Designing a minibinder against DNA polymerase III subunit delta

This site on the delta subunit of DNA polymerase III from Rhodobacterales mixes nonpolar helix surfaces with many arginines. A binder has to cover the leucines, isoleucines and valines while leaving the charged groups beside them with water or a polar partner. All the structures and binding effects described here are computed, and none has been measured.

Target sequence: MKDILNQLQDLRRPRLLIRAARHGVDNYRRERDLPRHIKSGALPRSGASLFKLMEIEAMENARRLGGEAEYNLVAHVDVLIAILGEARILRASRHEAGQIT

Starting binder, 94 residues: MKTIKELAKELQKALRKAGLLPDDEVSLENAEEDEDDEDDKEMARQYKEEARAAAYLVIAAEKEIKKLPESEDTRRAKRIVKFLKEALKELAAQ

Co-folded model of the target and the binder:
Amino acid sequence: MKDILNQLQDLRRPRLLIRAARHGVDNYRRERDLPRHIKSGALPRSGASLFKLMEIEAMENARRLGGEAEYNLVAHVDVLIAILGEARILRASRHEAGQIT
Amino acid sequence: MKTIKELAKELQKALRKAGLLPDDEVSLENAEEDEDDEDDKEMARQYKEEARAAAYLVIAAEKEIKKLPESEDTRRAKRIVKFLKEALKELAAQ
Repeated sequence: MKDILNQLQDLRRPRLLIRAARHGVDNYRRERDLPRHIKSGALPRSGASLFKLMEIEAMENARRLGGEAEYNLVAHVDVLIAILGEARILRASRHEAGQIT
Repeated sequence: MKTIKELAKELQKALRKAGLLPDDEVSLENAEEDEDDEDDKEMARQYKEEARAAAYLVIAAEKEIKKLPESEDTRRAKRIVKFLKEALKELAAQ
């Protein structure tokens, strides 16, 4: 079964973007940063947010690959940081659930 | 005065010209372990040189963003451009 975290494991992007996103993950703040990407009233849980963030990221990546004028480097790195941040939160919650239950 | 969107476009155009955006893709989870075989040493050396040159372009973009009025958008752009700078320095091995 392909879990969302396994889908992230298969995601491949230019080295520059990945390294930049990794530099930003410790600065990620869900309450500050997630609303820029997900335009709902309440912030979703990290599993749900990852599905949406990966959809948004995939659309931006397609703009990069197509050489489109609408590609936005800052926005692309920003959403990759959010993906890594939400993945970290999801992994932590799964570890805690495995320990306690 | 340039907008954040215009500065981002200039930066990404320069990075694309340098080969840093359409370059070899790596795994999100295992970036260091996805490096290719070392037998293409000339391409690796060229990549490092391009990364070093591109770091200067990012520094210039940082300066331009500092001239813009403070807003959440400019604070976000400053953070992202700083992360790009750190990534480029890392790729340049300096």

In the starting model, the binder's fourth helix lies across the target's Leu16, Ala20, Val77 and Ile81, and its first helix meets the target's Tyr71 and Leu73. A loop leading into the second helix follows the target's backbone around Arg13. Each step alters the template, meaning the best design so far.

The first step puts serine in place of Val26, in that binder loop, and computed binding is about the same. Valine lies against the target's Arg15 and Ile18 and pairs its backbone with that of Arg13, whereas serine only grazes Arg15. A new salt bridge from binder Asp23 to target Arg64 may offset the loss. The substitution is not kept.

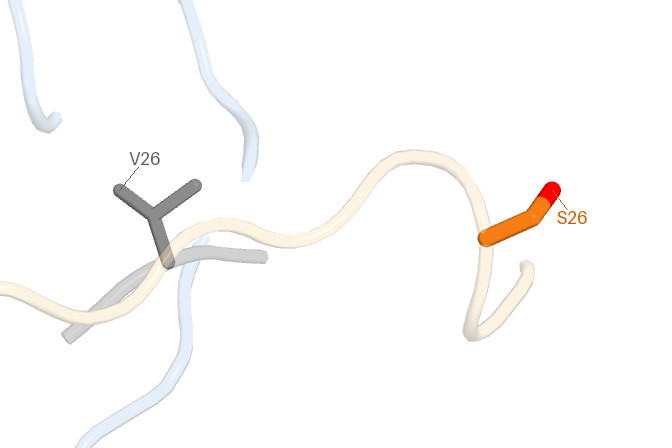
Serine in place of Val26, with the old binder laid onto the new pose; old side chains in close-ups are gray, new ones orange and target residues blue, though none is near enough to appear here. Here and below, any dashes link polar atoms that lie close in one sampled model; the text counts only contacts that most of the models share.

With alanine in place of Leu15, in the first helix, predicted binding is weaker. Leucine rests on the target's Leu16, which alanine's methyl group hardly reaches, so nonpolar surface is probably left uncovered. The neighbouring binder Arg16 also loses its hydrogen bond to the backbone of target Arg64.

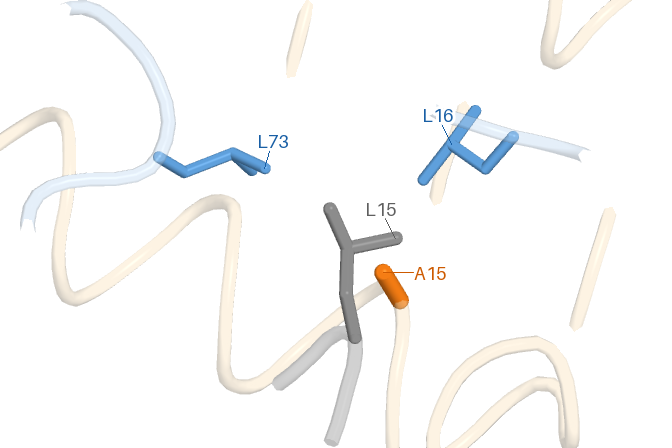
Alanine in place of Leu15, with the target's Leu16 and Leu73.

Tyrosine in place of Arg79 and alanine in place of Phe83, both in the fourth helix, are together predicted to weaken binding. Phenylalanine spans the target's Ala20, His23, Gly24, Asn27 and Ile81, and alanine retains only Ala20. Tyrosine takes over part of that surface but gives up arginine's salt bridge to target Asp33. Either substitution could be responsible.

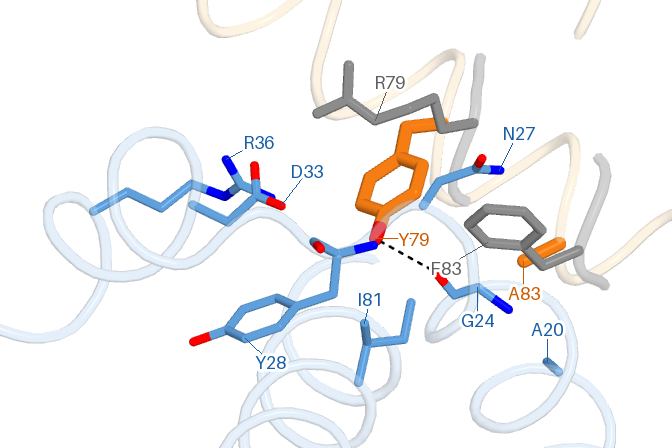
Tyrosine in place of Arg79 and alanine in place of Phe83, with target residues including Ala20, Asn27, Asp33 and Ile81.

Valine in place of Leu84 with tyrosine in place of Glu90, on the same helix, leaves computed binding roughly level. Leucine's contacts with the target's Leu16, Ala20 and Leu73 disappear, as do glutamate's links to target Arg19 and His23, and neither replacement finds a lasting partner. The binder shifts, however, and its Asp34 pairs with target Arg19, which may compensate. The template is unchanged.

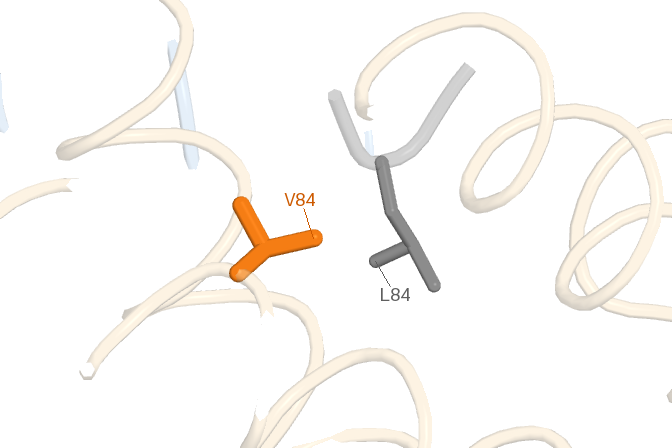
Valine in place of Leu84, with the old binder laid onto the new pose and no target residue within drawing range.

The next step combines proline in place of Glu35, in the loop after the second helix, with tyrosine in place of Phe83. Predicted binding hardly moves, and neither is adopted. Glutamate only brushes target Arg15, so proline has little contact to lose. Tyrosine preserves most of phenylalanine's packing and hydrogen-bonds to target Asn27, suggesting that either ring suits this patch.

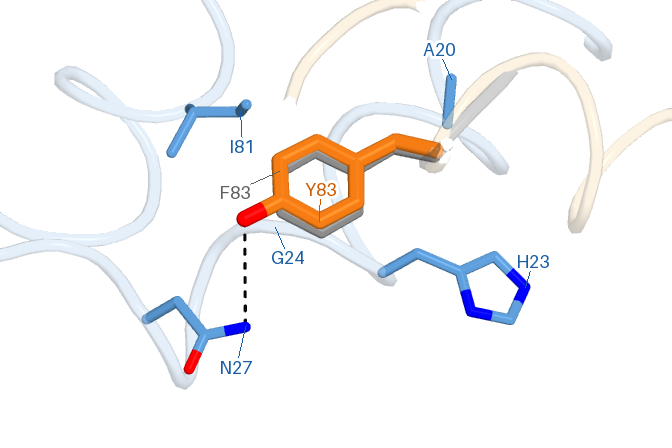
Tyrosine in place of Phe83, among the target's Ala20, His23, Gly24, Asn27 and Ile81.

Arginine in place of Gln12 and methionine in place of Leu15, in the first helix, give a design that is inferior by the score. Glutamine's amide hydrogen-bonds to the target backbone at Tyr71 and Leu73, while arginine merely leans on Tyr71. Methionine still reaches target Leu16. The missing hydrogen bonds are a plausible cause, although the substitutions are not separated.

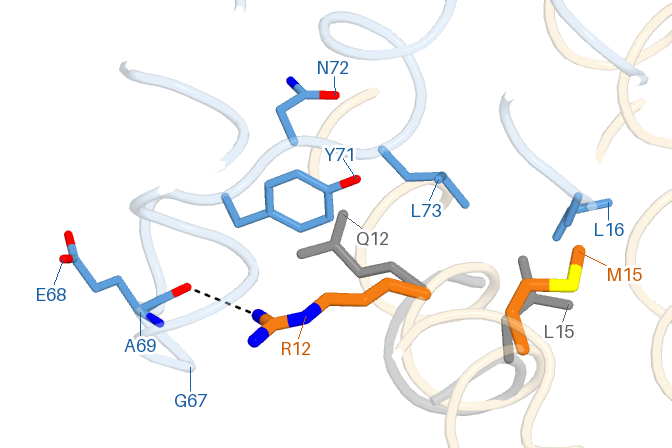
Arginine in place of Gln12 and methionine in place of Leu15, near the target's Leu16, Tyr71, Asn72 and Leu73.

With glutamate in place of Arg79 and methionine in place of Phe83, computed binding goes down. The salt bridge to target Asp33 is gone, and glutamate makes no consistent contact. Methionine covers much the same patch as the ring, apart from target Asn27. Both the reversed charge and the more flexible side chain may contribute.

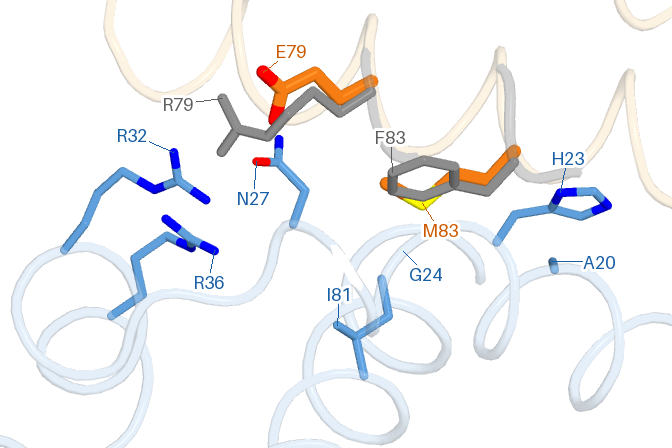
Glutamate in place of Arg79 and methionine in place of Phe83, with target residues including His23, Asn27, Arg32 and Arg36.

Leucine in place of Asp36, in the loop before the third helix, is predicted to strengthen binding. Aspartate has no stable partner, whereas leucine settles against target Arg15, which also gains contacts with the binder's Tyr47 and the backbone of its Asp34. Arginine has a hydrocarbon stem beneath its charged tip, which may explain why a nonpolar neighbour serves better than an unpaired acid. This design becomes the template.

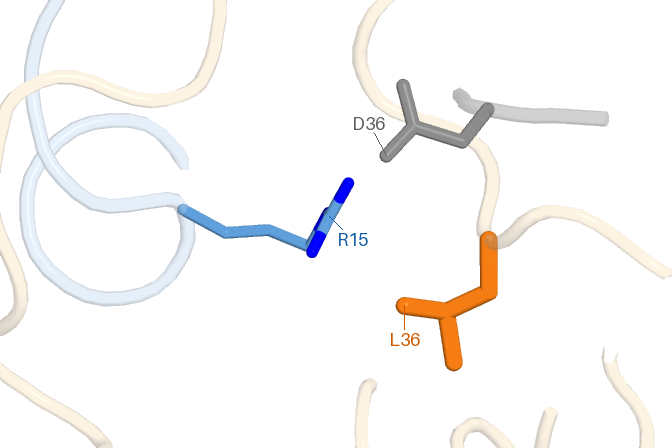
Leucine in place of Asp36 beside target Arg15, with the old binder laid onto the new pose.

Tryptophan in place of Leu21, in the loop after the first helix, comes with isoleucine in place of Leu84, and predicted binding is much weaker. Binder position 21 leaves target Leu17 for Arg64, Tyr71 and Leu73. Isoleucine touches the target's Leu73 and Val77 but misses Leu16 and Ala20. The binder's Asp34 and Tyr47 also release target Arg15, so the disturbance appears to spread beyond the substituted sites.

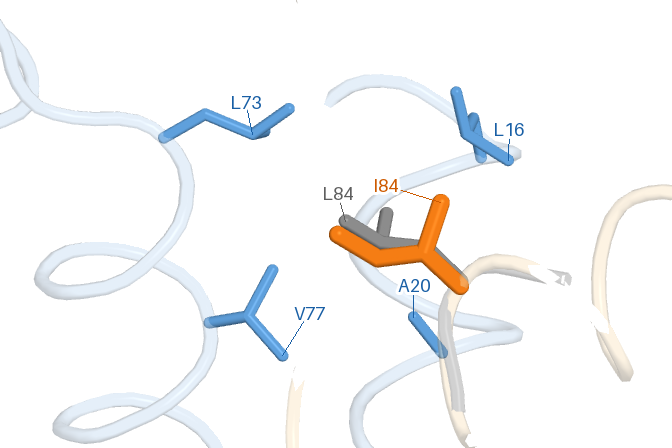
Isoleucine in place of Leu84, with the target's Leu16, Ala20, Leu73 and Val77.

Tyrosine in place of Arg79, this time alone, is inferior by the score. The ring only skims target Asn27, the salt bridge to target Asp33 is lost, and binder Asp34 and Tyr47 again leave target Arg15. Arginine's pairing with the acid seems to be worth its closeness to the target's positive Arg32 and Arg36.

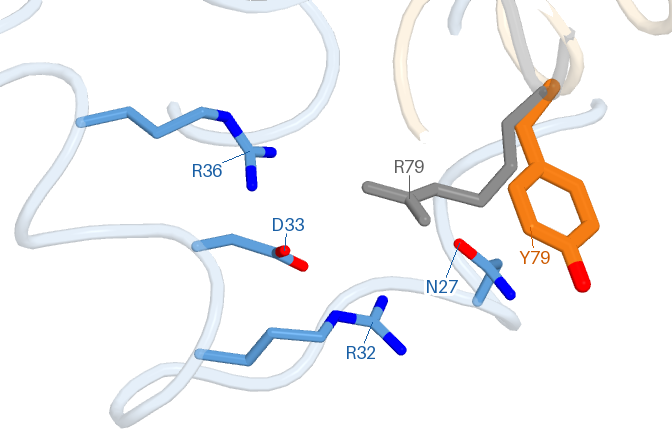
Tyrosine in place of Arg79, with the target's Asn27, Arg32, Asp33 and Arg36.

The next step puts aspartate in place of Glu25, in the first loop, and phenylalanine in place of Glu32, in the second helix. Computed binding goes up. Aspartate keeps glutamate's contacts with the target's Arg12 and Pro14. Phenylalanine brings a previously idle position against the target's Leu84, Ala87 and Arg91, while the backbones of binder Asn30 and Ala31 gain hydrogen bonds to target Arg19 and Arg22, respectively. The ring's new packing is a plausible explanation, but neither substitution is tested alone. Both join Leu36 in the template.

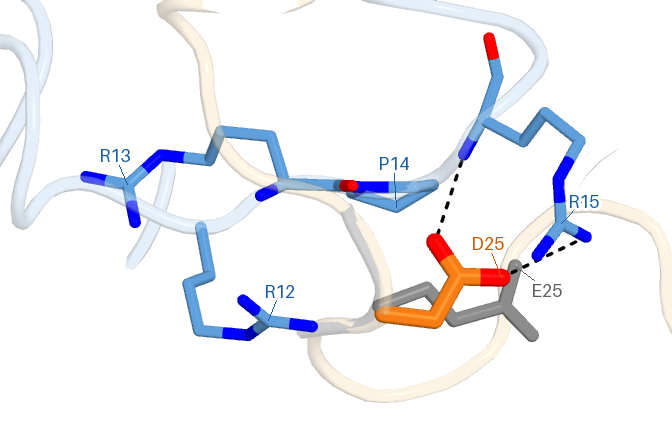
Aspartate in place of Glu25, alongside the target's Arg12, Arg13, Pro14 and Arg15.

Leucine in place of Glu33, just past the second helix, and lysine in place of Glu90 are predicted to weaken binding greatly. Leucine rests on target Arg22, but the backbone hydrogen bonds from this position to target Arg19 and Arg22 vanish. Lysine forfeits glutamate's salt bridge to target Arg19 and hydrogen bond to His23. Binder Asn30 lets go of that arginine too, so the pair may leave it short of polar partners.

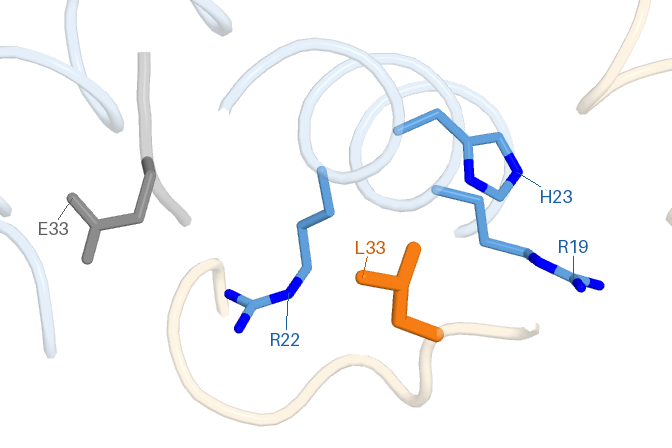
Leucine in place of Glu33 near the target's Arg19, Arg22 and His23, with the old binder laid onto the new pose.

With leucine in place of Ser27, just before the second helix, computed binding goes down. Serine's hydroxyl hydrogen-bonds to the backbone of target Gln9, which a leucine side chain cannot do. Leucine lies on target Arg12 instead, and binder Val26 loses touch with target Ile18. The small polar residue probably helps seat the loop.

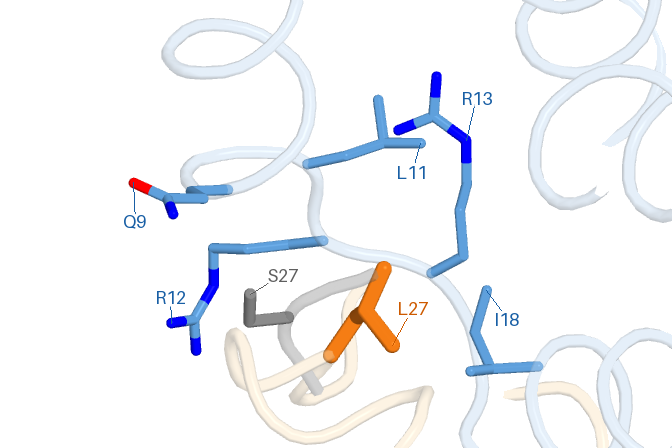
Leucine in place of Ser27, with target residues including Gln9, Arg12 and Ile18.

Glutamate in place of Arg16, in the first helix, together with isoleucine in place of Leu84, makes little difference to predicted binding, and the template stands. Arginine's hydrogen bond to the backbone of target Arg64 goes, and isoleucine again misses target Leu16 and Ala20. New contacts from binder Lys9 and Leu11 to target Tyr71 and Leu73 may make up for this. The tolerance of isoleucine here points to tryptophan at binder position 21 as the likelier cause of that earlier large drop, though the templates differ.

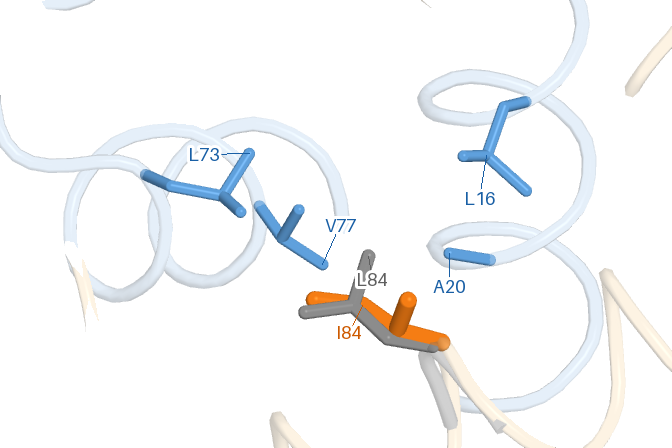
Isoleucine in place of Leu84, shown with the target's Leu16, Ala20, Leu73 and Val77.

Threonine in place of Leu36 with lysine in place of Ala87, in the fourth helix, is inferior by the score. Binder position 36 trades the target's Arg15 and Arg19 for His23. Alanine fits against target Arg19 and Ala20, whereas lysine holds no contact, and the binder changes its seating. A long positive side chain may fit poorly there, but the loss of leucine could matter as much.

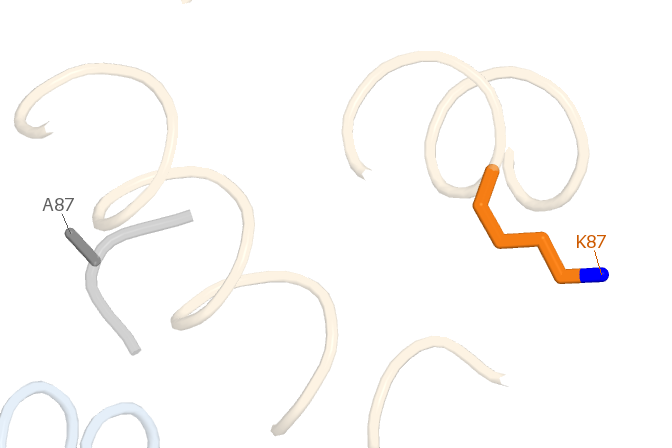
Lysine in place of Ala87, with the old binder laid onto the new pose and no target residue close enough to draw.

Tyrosine in place of Leu91, near the end of the fourth helix, gives weaker predicted binding. Leucine touches both Arg15 and Leu16 of the target, while tyrosine keeps only Arg15, and binder Leu84 parts from target Val77. A flat ring with a polar tip apparently fits here less well than a branched aliphatic group.

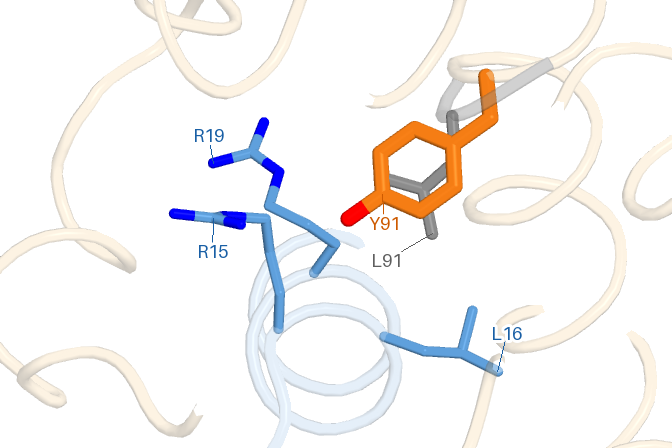
Tyrosine in place of Leu91, with the target's Arg15, Leu16 and Arg19.

Glutamate in place of Arg16, by itself, leaves computed binding essentially unchanged and is not carried forward. The hydrogen bond to the backbone of target Arg64 again disappears as binder Lys9 finds the backbone of target Tyr71. That arginine's contact therefore seems dispensable or easily replaced.

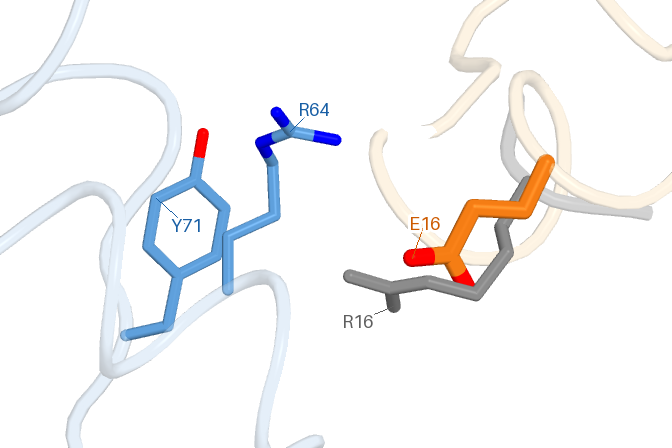
Glutamate in place of Arg16, with the target's Arg64 and Tyr71.

Tryptophan in place of Val26 is predicted to weaken binding. It retains valine's backbone pairing with target Arg13 and its packing against Arg15 and Ile18, and also reaches target Arg19, so its own contacts do not explain the result. Its bulk may disturb nearby residues, since binder Pro22, Leu28 and Asn30 lose contacts with target Arg64, Leu8 and Arg19, respectively.

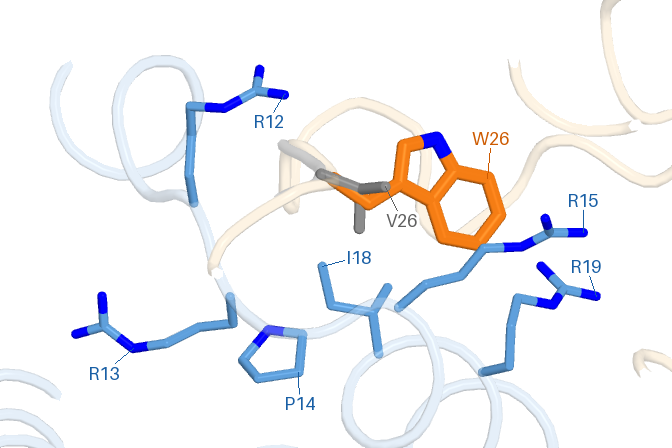
Tryptophan in place of Val26, with target residues including Arg13, Arg15, Ile18 and Arg19.

With glutamine in place of Asp40, in the third helix, and glutamate in place of Arg79, computed binding goes down sharply. Aspartate's salt bridge and packing with target Arg15 give way to a backbone hydrogen bond, and glutamate cannot replace arginine's pairing with target Asp33. Breaking charge pairs in separate parts of the interface may account for the size of the drop, although each one's share is unknown.

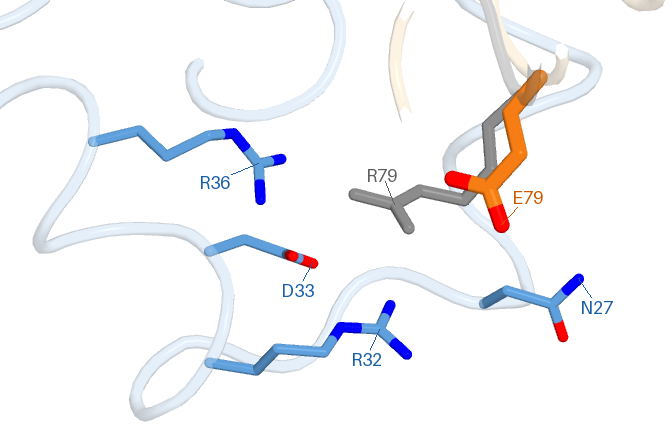
Glutamate in place of Arg79, with the target's Asn27, Arg32, Asp33 and Arg36.

The best design overall has aspartate in place of Glu25, phenylalanine in place of Glu32 and leucine in place of Asp36. Its predicted binding is stronger than that of the starting binder, and its interface is modelled with confidence.

Final sequence: MKTIKELAKELQKALRKAGLLPDDDVSLENAFEDELDEDDKEMARQYKEEARAAAYLVIAAEKEIKKLPESEDTRRAKRIVKFLKEALKELAAQ

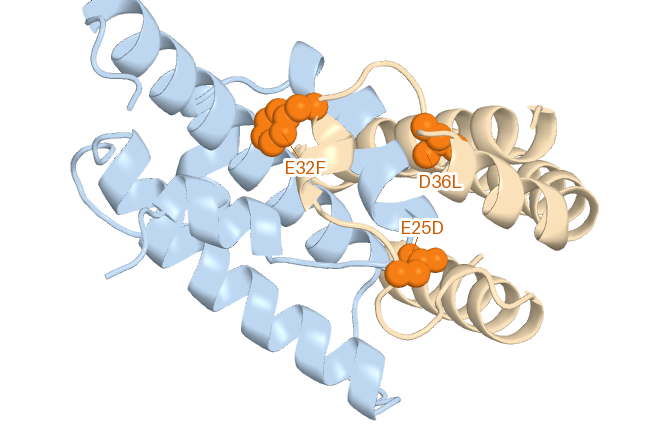
The whole final complex, with the target pale blue, the binder pale orange and the side chains that differ from the start as orange spheres.

Against this target, the predictions favor nonpolar packing that extends onto the arginines while preserving their polar partners. Leucine at binder position 36 covers target Arg15 and Arg19, and phenylalanine at 32, introduced together with aspartate at 25, covers the patch around target Leu84. Leucine is preferred at binder positions 15 and 91, both against target Leu16, and position 83 accepts phenylalanine or tyrosine.

Among the binder's polar residues, the predictions favor arginine at 79 for target Asp33 and serine at 27 for the backbone of target Gln9. Paired substitutions give less certain support for keeping the binder's Gln12, Glu33, Asp40 and Glu90, along with its Leu21 and small Ala87. Binder positions 16 and 84 appear more forgiving. The changes to avoid are bulky side chains in the closely fitted loop at binder positions 26, 27 and probably 21, and substitutions that leave the target's Asp33, Arg15 or Arg19 without an oppositely charged partner.